Student: The target is a peptidase inhibitor family I36 protein.

Target sequence: MRPKRSVLGMVGVTTMLLTAAFTTGSAEAAAPSDQGAGARVLVAPAAPADARPASLAAAASPGISPAVRTGHVPASGSYGCDSGNLCTLVWDPTTSDWKIFYLYNCNRYTVYNWEGNGWYFDNQTGNPTSYFYYQNGGVDKSFKPGGGQQGQNWTPIYSVRNC

Starting minibinder: DKDFIIFLKSFIVFLKEFRAFLERVKKESGGKLSKEDIKELERLQRNLDKMIFALKVQVEEAEAQQ

This is the structural model for those sequences.
Amino acid sequence: MRPKRSVLGMVGVTTMLLTAAFTTGSAEAAAPSDQGAGARVLVAPAAPADARPASLAAAASPGISPAVRTGHVPASGSYGCDSGNLCTLVWDPTTSDWKIFYLYNCNRYTVYNWEGNGWYFDNQTGNPTSYFYYQNGGVDKSFKPGGGQQGQNWTPIYSVRNC
Amino acid sequence: DKDFIIFLKSFIVFLKEFRAFLERVKKESGGKLSKEDIKELERLQRNLDKMIFALKVQVEEAEAQQ
Repeated sequence: MRPKRSVLGMVGVTTMLLTAAFTTGSAEAAAPSDQGAGARVLVAPAAPADARPASLAAAASPGISPAVRTGHVPASGSYGCDSGNLCTLVWDPTTSDWKIFYLYNCNRYTVYNWEGNGWYFDNQTGNPTSYFYYQNGGVDKSFKPGGGQQGQNWTPIYSVRNC
Repeated sequence: DKDFIIFLKSFIVFLKEFRAFLERVKKESGGKLSKEDIKELERLQRNLDKMIFALKVQVEEAEAQQ
């Protein structure tokens, strides 16, 4: 284990404090956890090869604004994506597992601390088109429900629209 | 809330200054930092950029509601 530089440690601590500021803003209502005919049972992927160790101490959990329902899923563990949700899996270095976000309400969400290769599963109803955007508003990807579990590099993504 | 908007704007300024500090660290100490350290600093700068972007959206929405 390598000693950390104090600059990198200070940055990590600051990032954790900044995440708290987002949680005091406006919040969207979270999707009901038991909505509709059965959540799909899926298996989360193995930990990404570039997963960052929690030893950075100040590593920040992935976040989203406005807030949505979230959870954590162990690598290779079982999870569900309730009907009506776009679910995203983002590696969370603070817990060393996947953080799952449940995007239910039609919205454009800004994302932060989403890094590296992850996944999404689009189980939305009504056949909407969803989009991942770069900082400049350019579209990385668009998709509709029914494609199964799909890989996604979260590093360049600044916002997600699920309608 | 005007006080919340003022706080968010001040926070954005702080984040921009912190990002600039990290850039100075890379320029002044880059030869002493490992490739992994430089990659970590760049990742943190990207996440600061994402947070600044999210805060700017939050400020715009709050101002539109005034």

All structures and effects here come from computation, not from experiment.

Is this binder improved by A54V/Q58H?

Tutor: It appears not; predicted binding worsens. In the binder's second helix, A54 sits against target F22 and T110, while Q58 grazes target F22, G25 and S26. The mutant cannot be placed reliably on the target, so either change could be responsible. The starting design remains our reference.

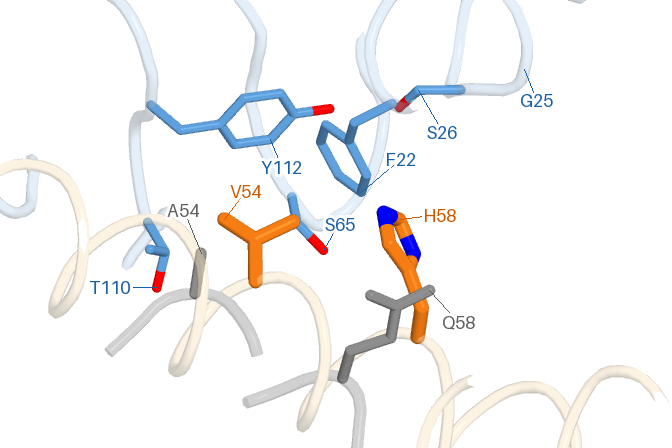
A54V/Q58H near target F22, G25 and T110, with old side chains gray, new ones orange and target residues blue. The close-ups each come from a single predicted structure, whose polar contacts are dashed; the text follows the consensus of the predictions, so the two can differ.

Student: Does D49S/A54T leave binding intact?

Tutor: Yes, and it improves predicted binding. T54 keeps alanine's contacts and adds a hydrogen bond to target T110. S49 rests against target Y158, which D49 only brushed. Elsewhere, binder Q58 gains a hydrogen bond to target S65, and binder E40 loses contact with target L8. Threonine is about the size of valine but carries a hydroxyl, which may suit this partly polar spot, though neither change is tested alone. This mutant becomes the reference.

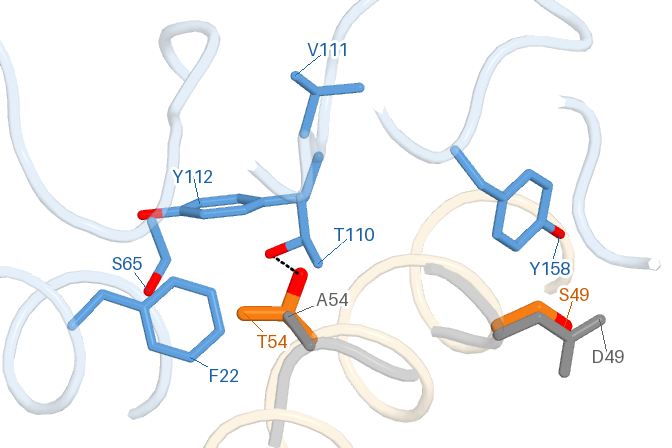
D49S/A54T with target F22, T110 and Y158.

Student: Is binding better after L22F/E40A, or not?

Tutor: Not. It's predicted to be far worse, with no dependable binding arrangement. Binder E40, in the second helix, forms a salt bridge with target R52 that alanine cannot make. Binder L22, in the first, hardly reaches target V11, and a larger ring there might disturb the binder's own packing.

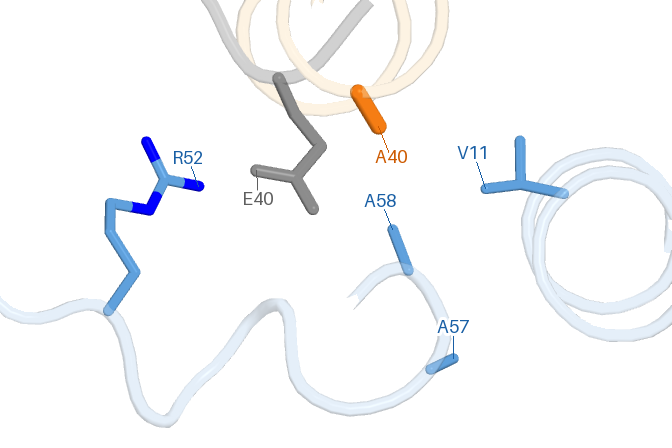
E40A with target R52, A57 and A58.

Student: Is the binder improved by F14H/K50V?

Tutor: It appears not; modelled binding worsens sharply, and the mutant's position is uncertain. Binder K50 lies against target Y112 and Y158 and hydrogen-bonds to the backbone of target W114 and T155. Valine has neither the reach nor the amino group for that. Histidine also makes binder F14's contact with target T14 more polar.

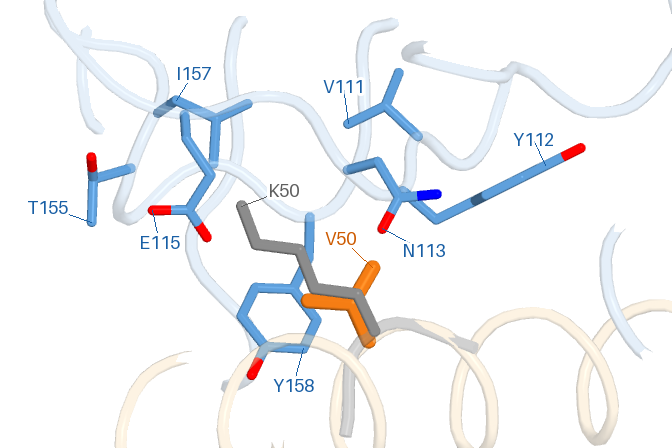
K50V laid onto the reference pose, near target Y112, T155 and Y158.

Student: Does F14N/F53T leave binding intact?

Tutor: No, it severely impairs predicted binding. Each helix loses an aromatic ring: F14 against target T14, and F53 against target T110 and Y158. Small polar side chains probably cover those surfaces poorly, although there is no trustworthy complex to confirm it.

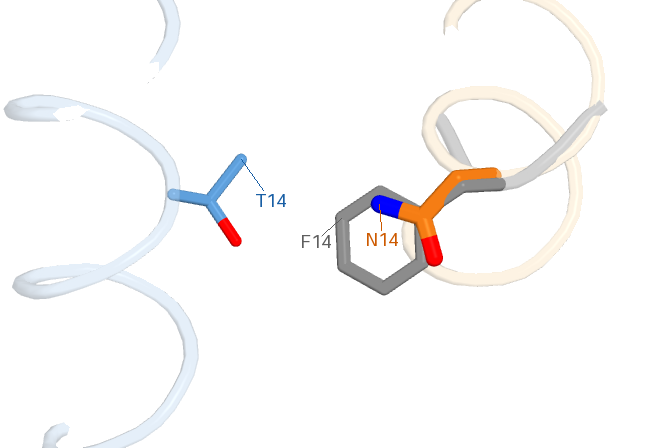
F14N laid onto the reference pose, beside target T14.

Student: Is binding better after L44Y/V57S, or not?

Tutor: Not. The prediction is much worse, with no clear placement. Binder L44 touches target V11 and A58, and binder V57 touches target T110. Tyrosine may crowd the first site, while serine offers less nonpolar surface at the second.

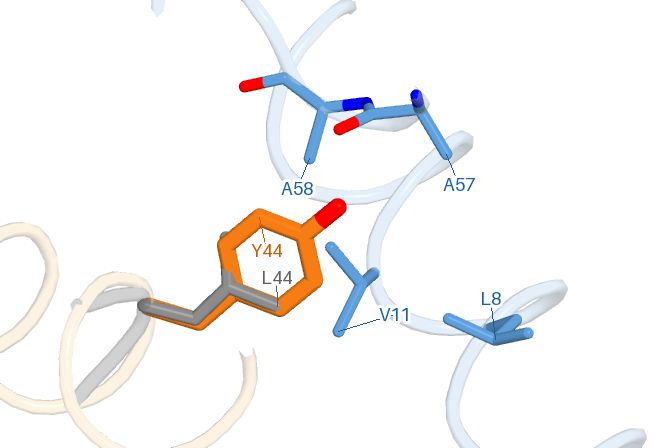
L44Y overlaid on the reference pose, with target L8, V11 and A58.

Student: Is the binder improved by L44Q/R46E?

Tutor: It appears not; computed binding falls steeply, and the arrangement is unresolved. Binder R46 forms a salt bridge with target E115 and leans on target T155, so glutamate would put like charges together. Glutamine at 44, like tyrosine, may also be a poor substitute for leucine beside nonpolar target V11.

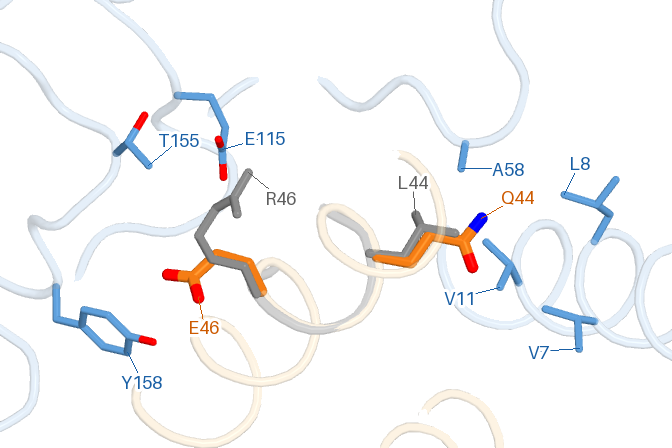
L44Q/R46E overlaid on the reference pose, with target V11, E115 and T155.

Student: Does F21R/R43K leave binding intact?

Tutor: No, it impairs predicted binding. Binder R43 lies against target R52 despite their shared charge, and hydrogen-bonds to the backbone of target A58. Lysine keeps the repulsion and might lose the bond. F21R puts a charge where the binder skims target M10. Without a reliable mutant complex, both explanations are tentative.

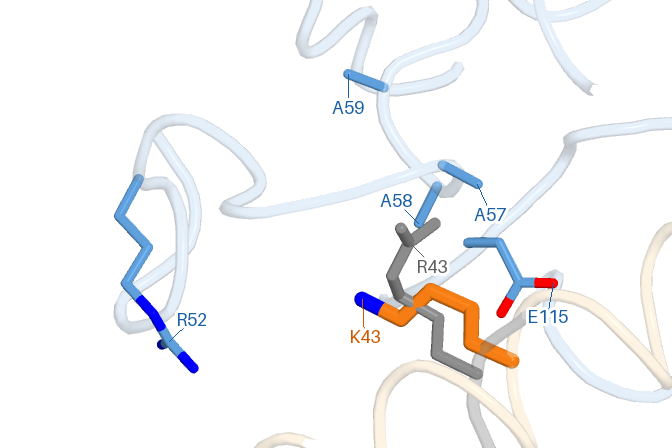
R43K with target R52, A58 and E115.

Student: Is binding better after M51H/V57E, or not?

Tutor: Not. It's expected to be far worse, and no convincing fit emerges. Binder M51 nestles among target L18, F22 and Y112, a largely hydrophobic patch that histidine may fill poorly. V57E also brings a charge to valine's contact with target T110.

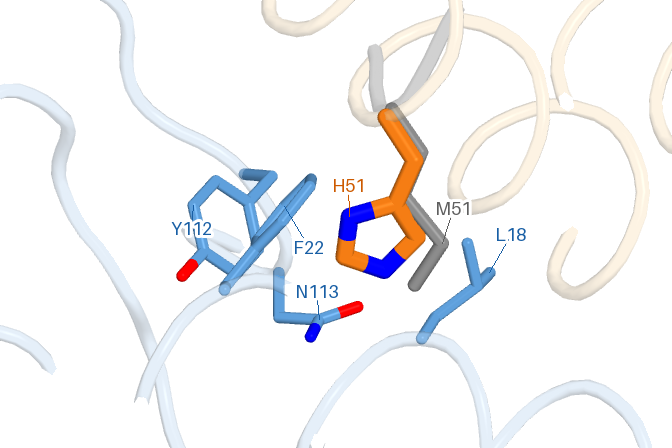
M51H laid onto the reference pose, among target L18, F22 and Y112.

Student: Is the binder improved by N47Q/M51Y?

Tutor: It appears so; predicted binding improves. Y51 keeps methionine's contacts with target L18, F22 and Y112, and also touches and hydrogen-bonds to target N113. Q47 only grazes that asparagine, which N47 lay against. Tyrosine plausibly suits a hydrophobic patch with a polar rim, but the gain belongs to the pair. Both changes enter the reference.

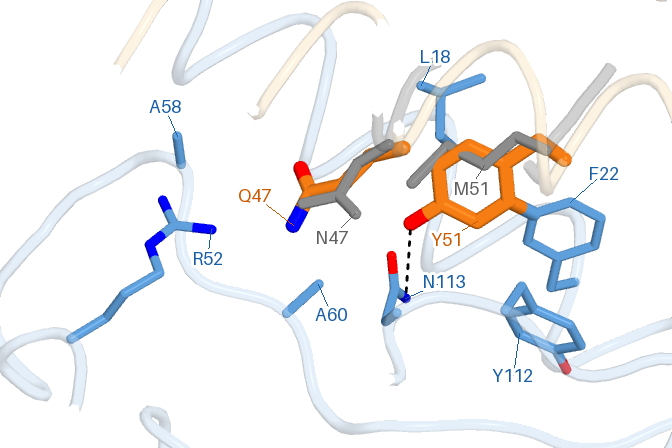
N47Q/M51Y with target L18, F22, Y112 and N113.

Student: Does L33Q/E40Y leave binding intact?

Tutor: No, it weakens modelled binding. Y40 gives up the salt bridge to target R52 for glancing contacts around target L8, V11 and A58. In the binder's loop, Q33 touches target P3 where leucine touched target K4. Binder Y51 also loses its packing and hydrogen bond with target N113, suggesting that the disturbance spreads along the interface.

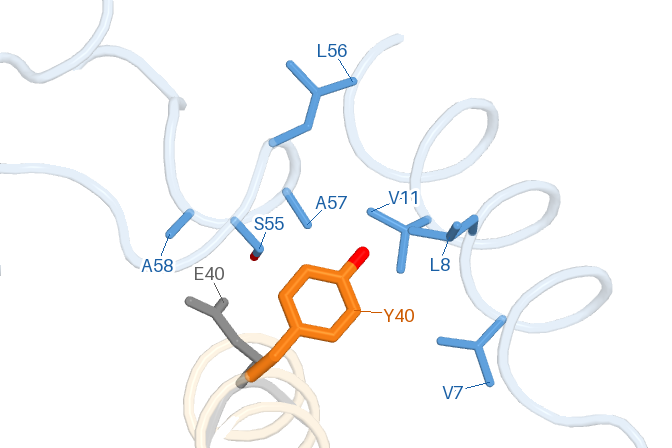
E40Y with target L8, V11, S55 and A58.

Student: Is binding better after R46I/S49D, or not?

Tutor: Not. It's predicted to be much worse, with no settled position on the target. Isoleucine cannot pair with target E115, and position 49 returns to the aspartate that scarcely reached target Y158. Both changes make the binder more negative, which may be unfavorable near that target glutamate.

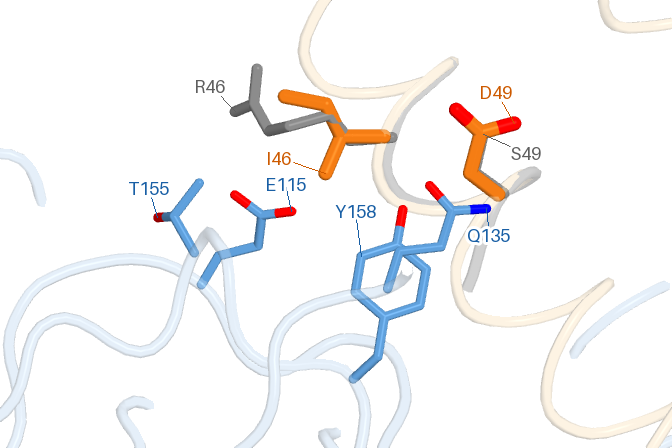
R46I/S49D overlaid on the reference pose, with target E115, T155 and Y158.

Student: Is the binder improved by R46I/Q47R?

Tutor: It appears not; computed binding worsens greatly, and the geometry is uncertain. The arginine that pairs with target E115 is again removed. Binder Q47 lightly contacts target A58, N113 and E115, yet an arginine there does not rescue the mutant. The placement of the charge probably matters.

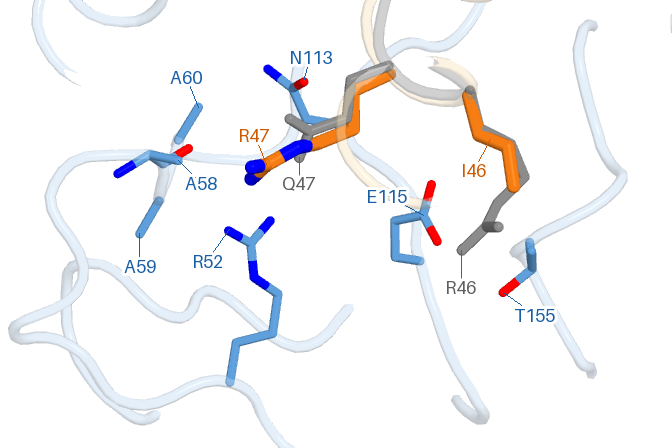
R46I/Q47R laid onto the reference pose, with target R52, N113 and E115.

Student: Does R46L/Y51L leave binding intact?

Tutor: No, it badly impairs predicted binding, leaving no credible complex to inspect. Leucine can supply neither R46's salt bridge to target E115 nor Y51's hydrogen bond to target N113. Hydrophobic bulk alone seems insufficient for this pair of positions.

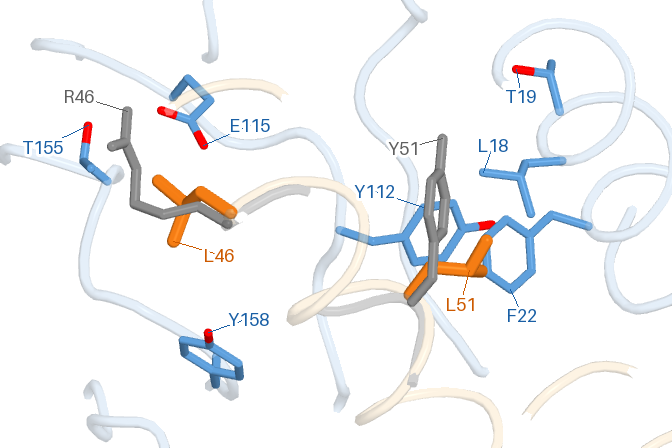
R46L/Y51L overlaid on the reference pose, with target L18, F22, Y112 and E115.

Student: Is binding better after K50M/F53I, or not?

Tutor: Not. It's modelled as far worse, and its placement is doubtful. Methionine resembles lysine's long stem but lacks the tip that hydrogen-bonds to the backbone of target W114, W154, T155 and I157. Isoleucine is hydrophobic, but may not match F53's flat ring against target T110 and Y158.

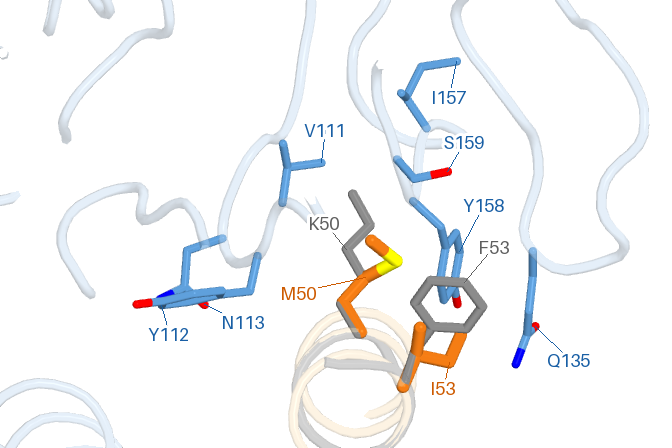
K50M/F53I laid onto the reference pose, with target Y112, I157 and Y158.

Student: Is the binder improved by Q47T/K50N?

Tutor: It appears not; predicted binding drops heavily, with no dependable fit. Asparagine can donate hydrogen bonds, but it is neutral and probably too short to reach the target backbone as K50 does. Threonine also shortens the side chain near target N113 and is less favorable in a helix.

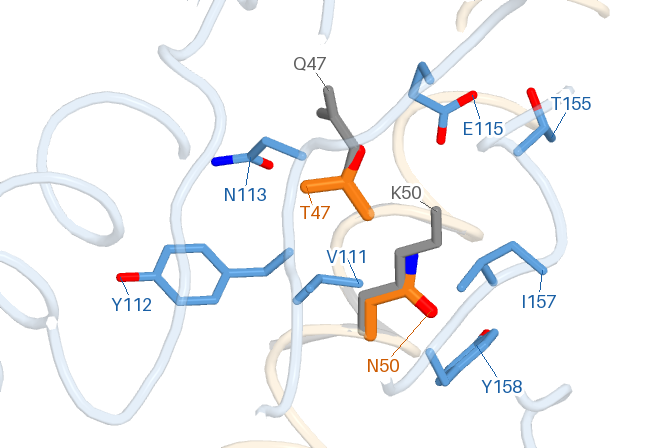
Q47T/K50N overlaid on the reference pose, with target Y112, N113 and T155.

Student: Does Q45M/L48Q leave binding intact?

Tutor: Yes, and it greatly improves predicted binding, so this becomes the reference. Position 45, in the second helix, has no consistent target contact before or after. L48 brushed target L18, whereas Q48 brushes target V11 and T14. The clearer differences lie along the binder's first helix: F4 gains contact with target T24, F11 gains target L17, and F18 trades target T14 for M10. The changes may alter how the helices settle together, but their own contacts do not explain the gain.

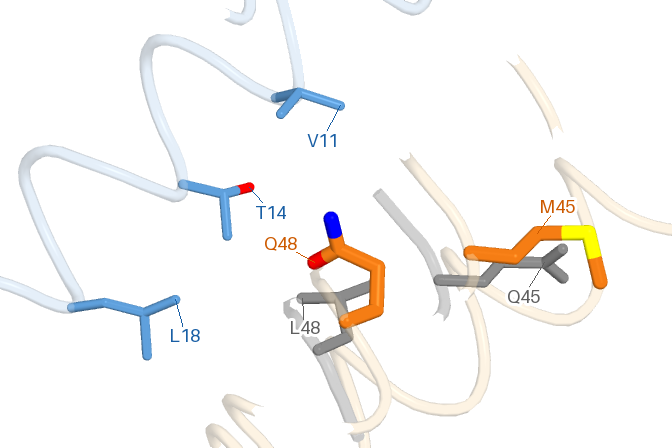
Q45M/L48Q with target V11, T14 and L18.

Student: Is binding better after R46I/K56G, or not?

Tutor: Not. It's predicted to be worse. I46 still touches target T155 but loses the salt bridge to target E115. Position 56 makes no lasting target contact either way, though glycine may loosen the helix. The binder also shifts: its F4 and F11 lose target T24, L17 and L18, while its F7, V13 and E17 meet target Y112, A60 and A58, respectively.

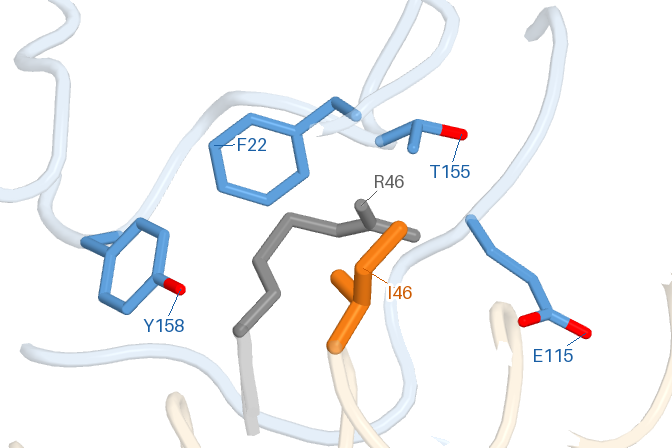
R46I with target E115, T155 and Y158.

Student: Which design comes out best overall?

Tutor: The one carrying Q45M/N47Q/L48Q/D49S/M51Y/A54T. It is predicted to bind far better than the start, with a confidently modelled interface.

Its sequence: DKDFIIFLKSFIVFLKEFRAFLERVKKESGGKLSKEDIKELERLMRQQSKYIFTLKVQVEEAEAQQ

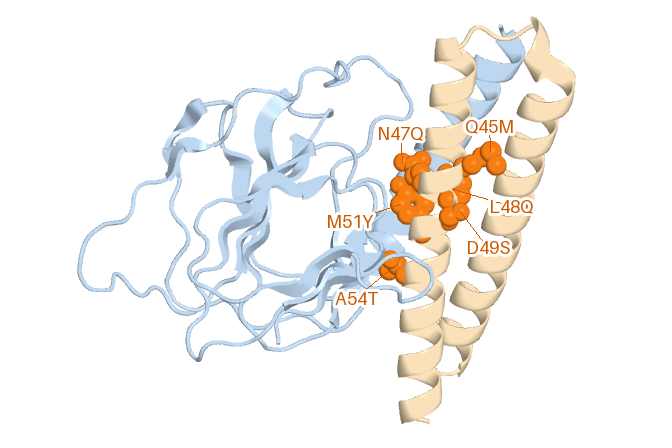
The whole final complex, with the target pale blue, the binder pale orange and side chains that differ from the start as orange spheres.

Student: What does this target want from a binder?

Tutor: The predictions favor a hydrophobic face combined with precisely placed polar groups. Binder F4, F11, L15, F18, F21, L44 and L55 cover the target's helical stretch from V7 to T24. Binder F53 and V57 provide aromatic and nonpolar cover around target T110.

The favored charges are lysine at 50, reaching the target's loop backbone, arginine at 46 for target E115, and glutamate at 40 for target R52. Tyrosine at 51 and threonine at 54 combine packing with hydrogen bonds, the former to target T15 and N113 and the latter to target T110. In the final model, binder Q47 and Q58 hydrogen-bond to target N113 and S65, respectively, and the small S49 fits against target Y158. Binder M45 and Q48 are favored together despite little direct contact.

The predictions argue against removing those charges, shrinking the interface's aromatic rings, or putting polar side chains at 44 and 57. Because the changes come in pairs, each single-position preference remains an inference.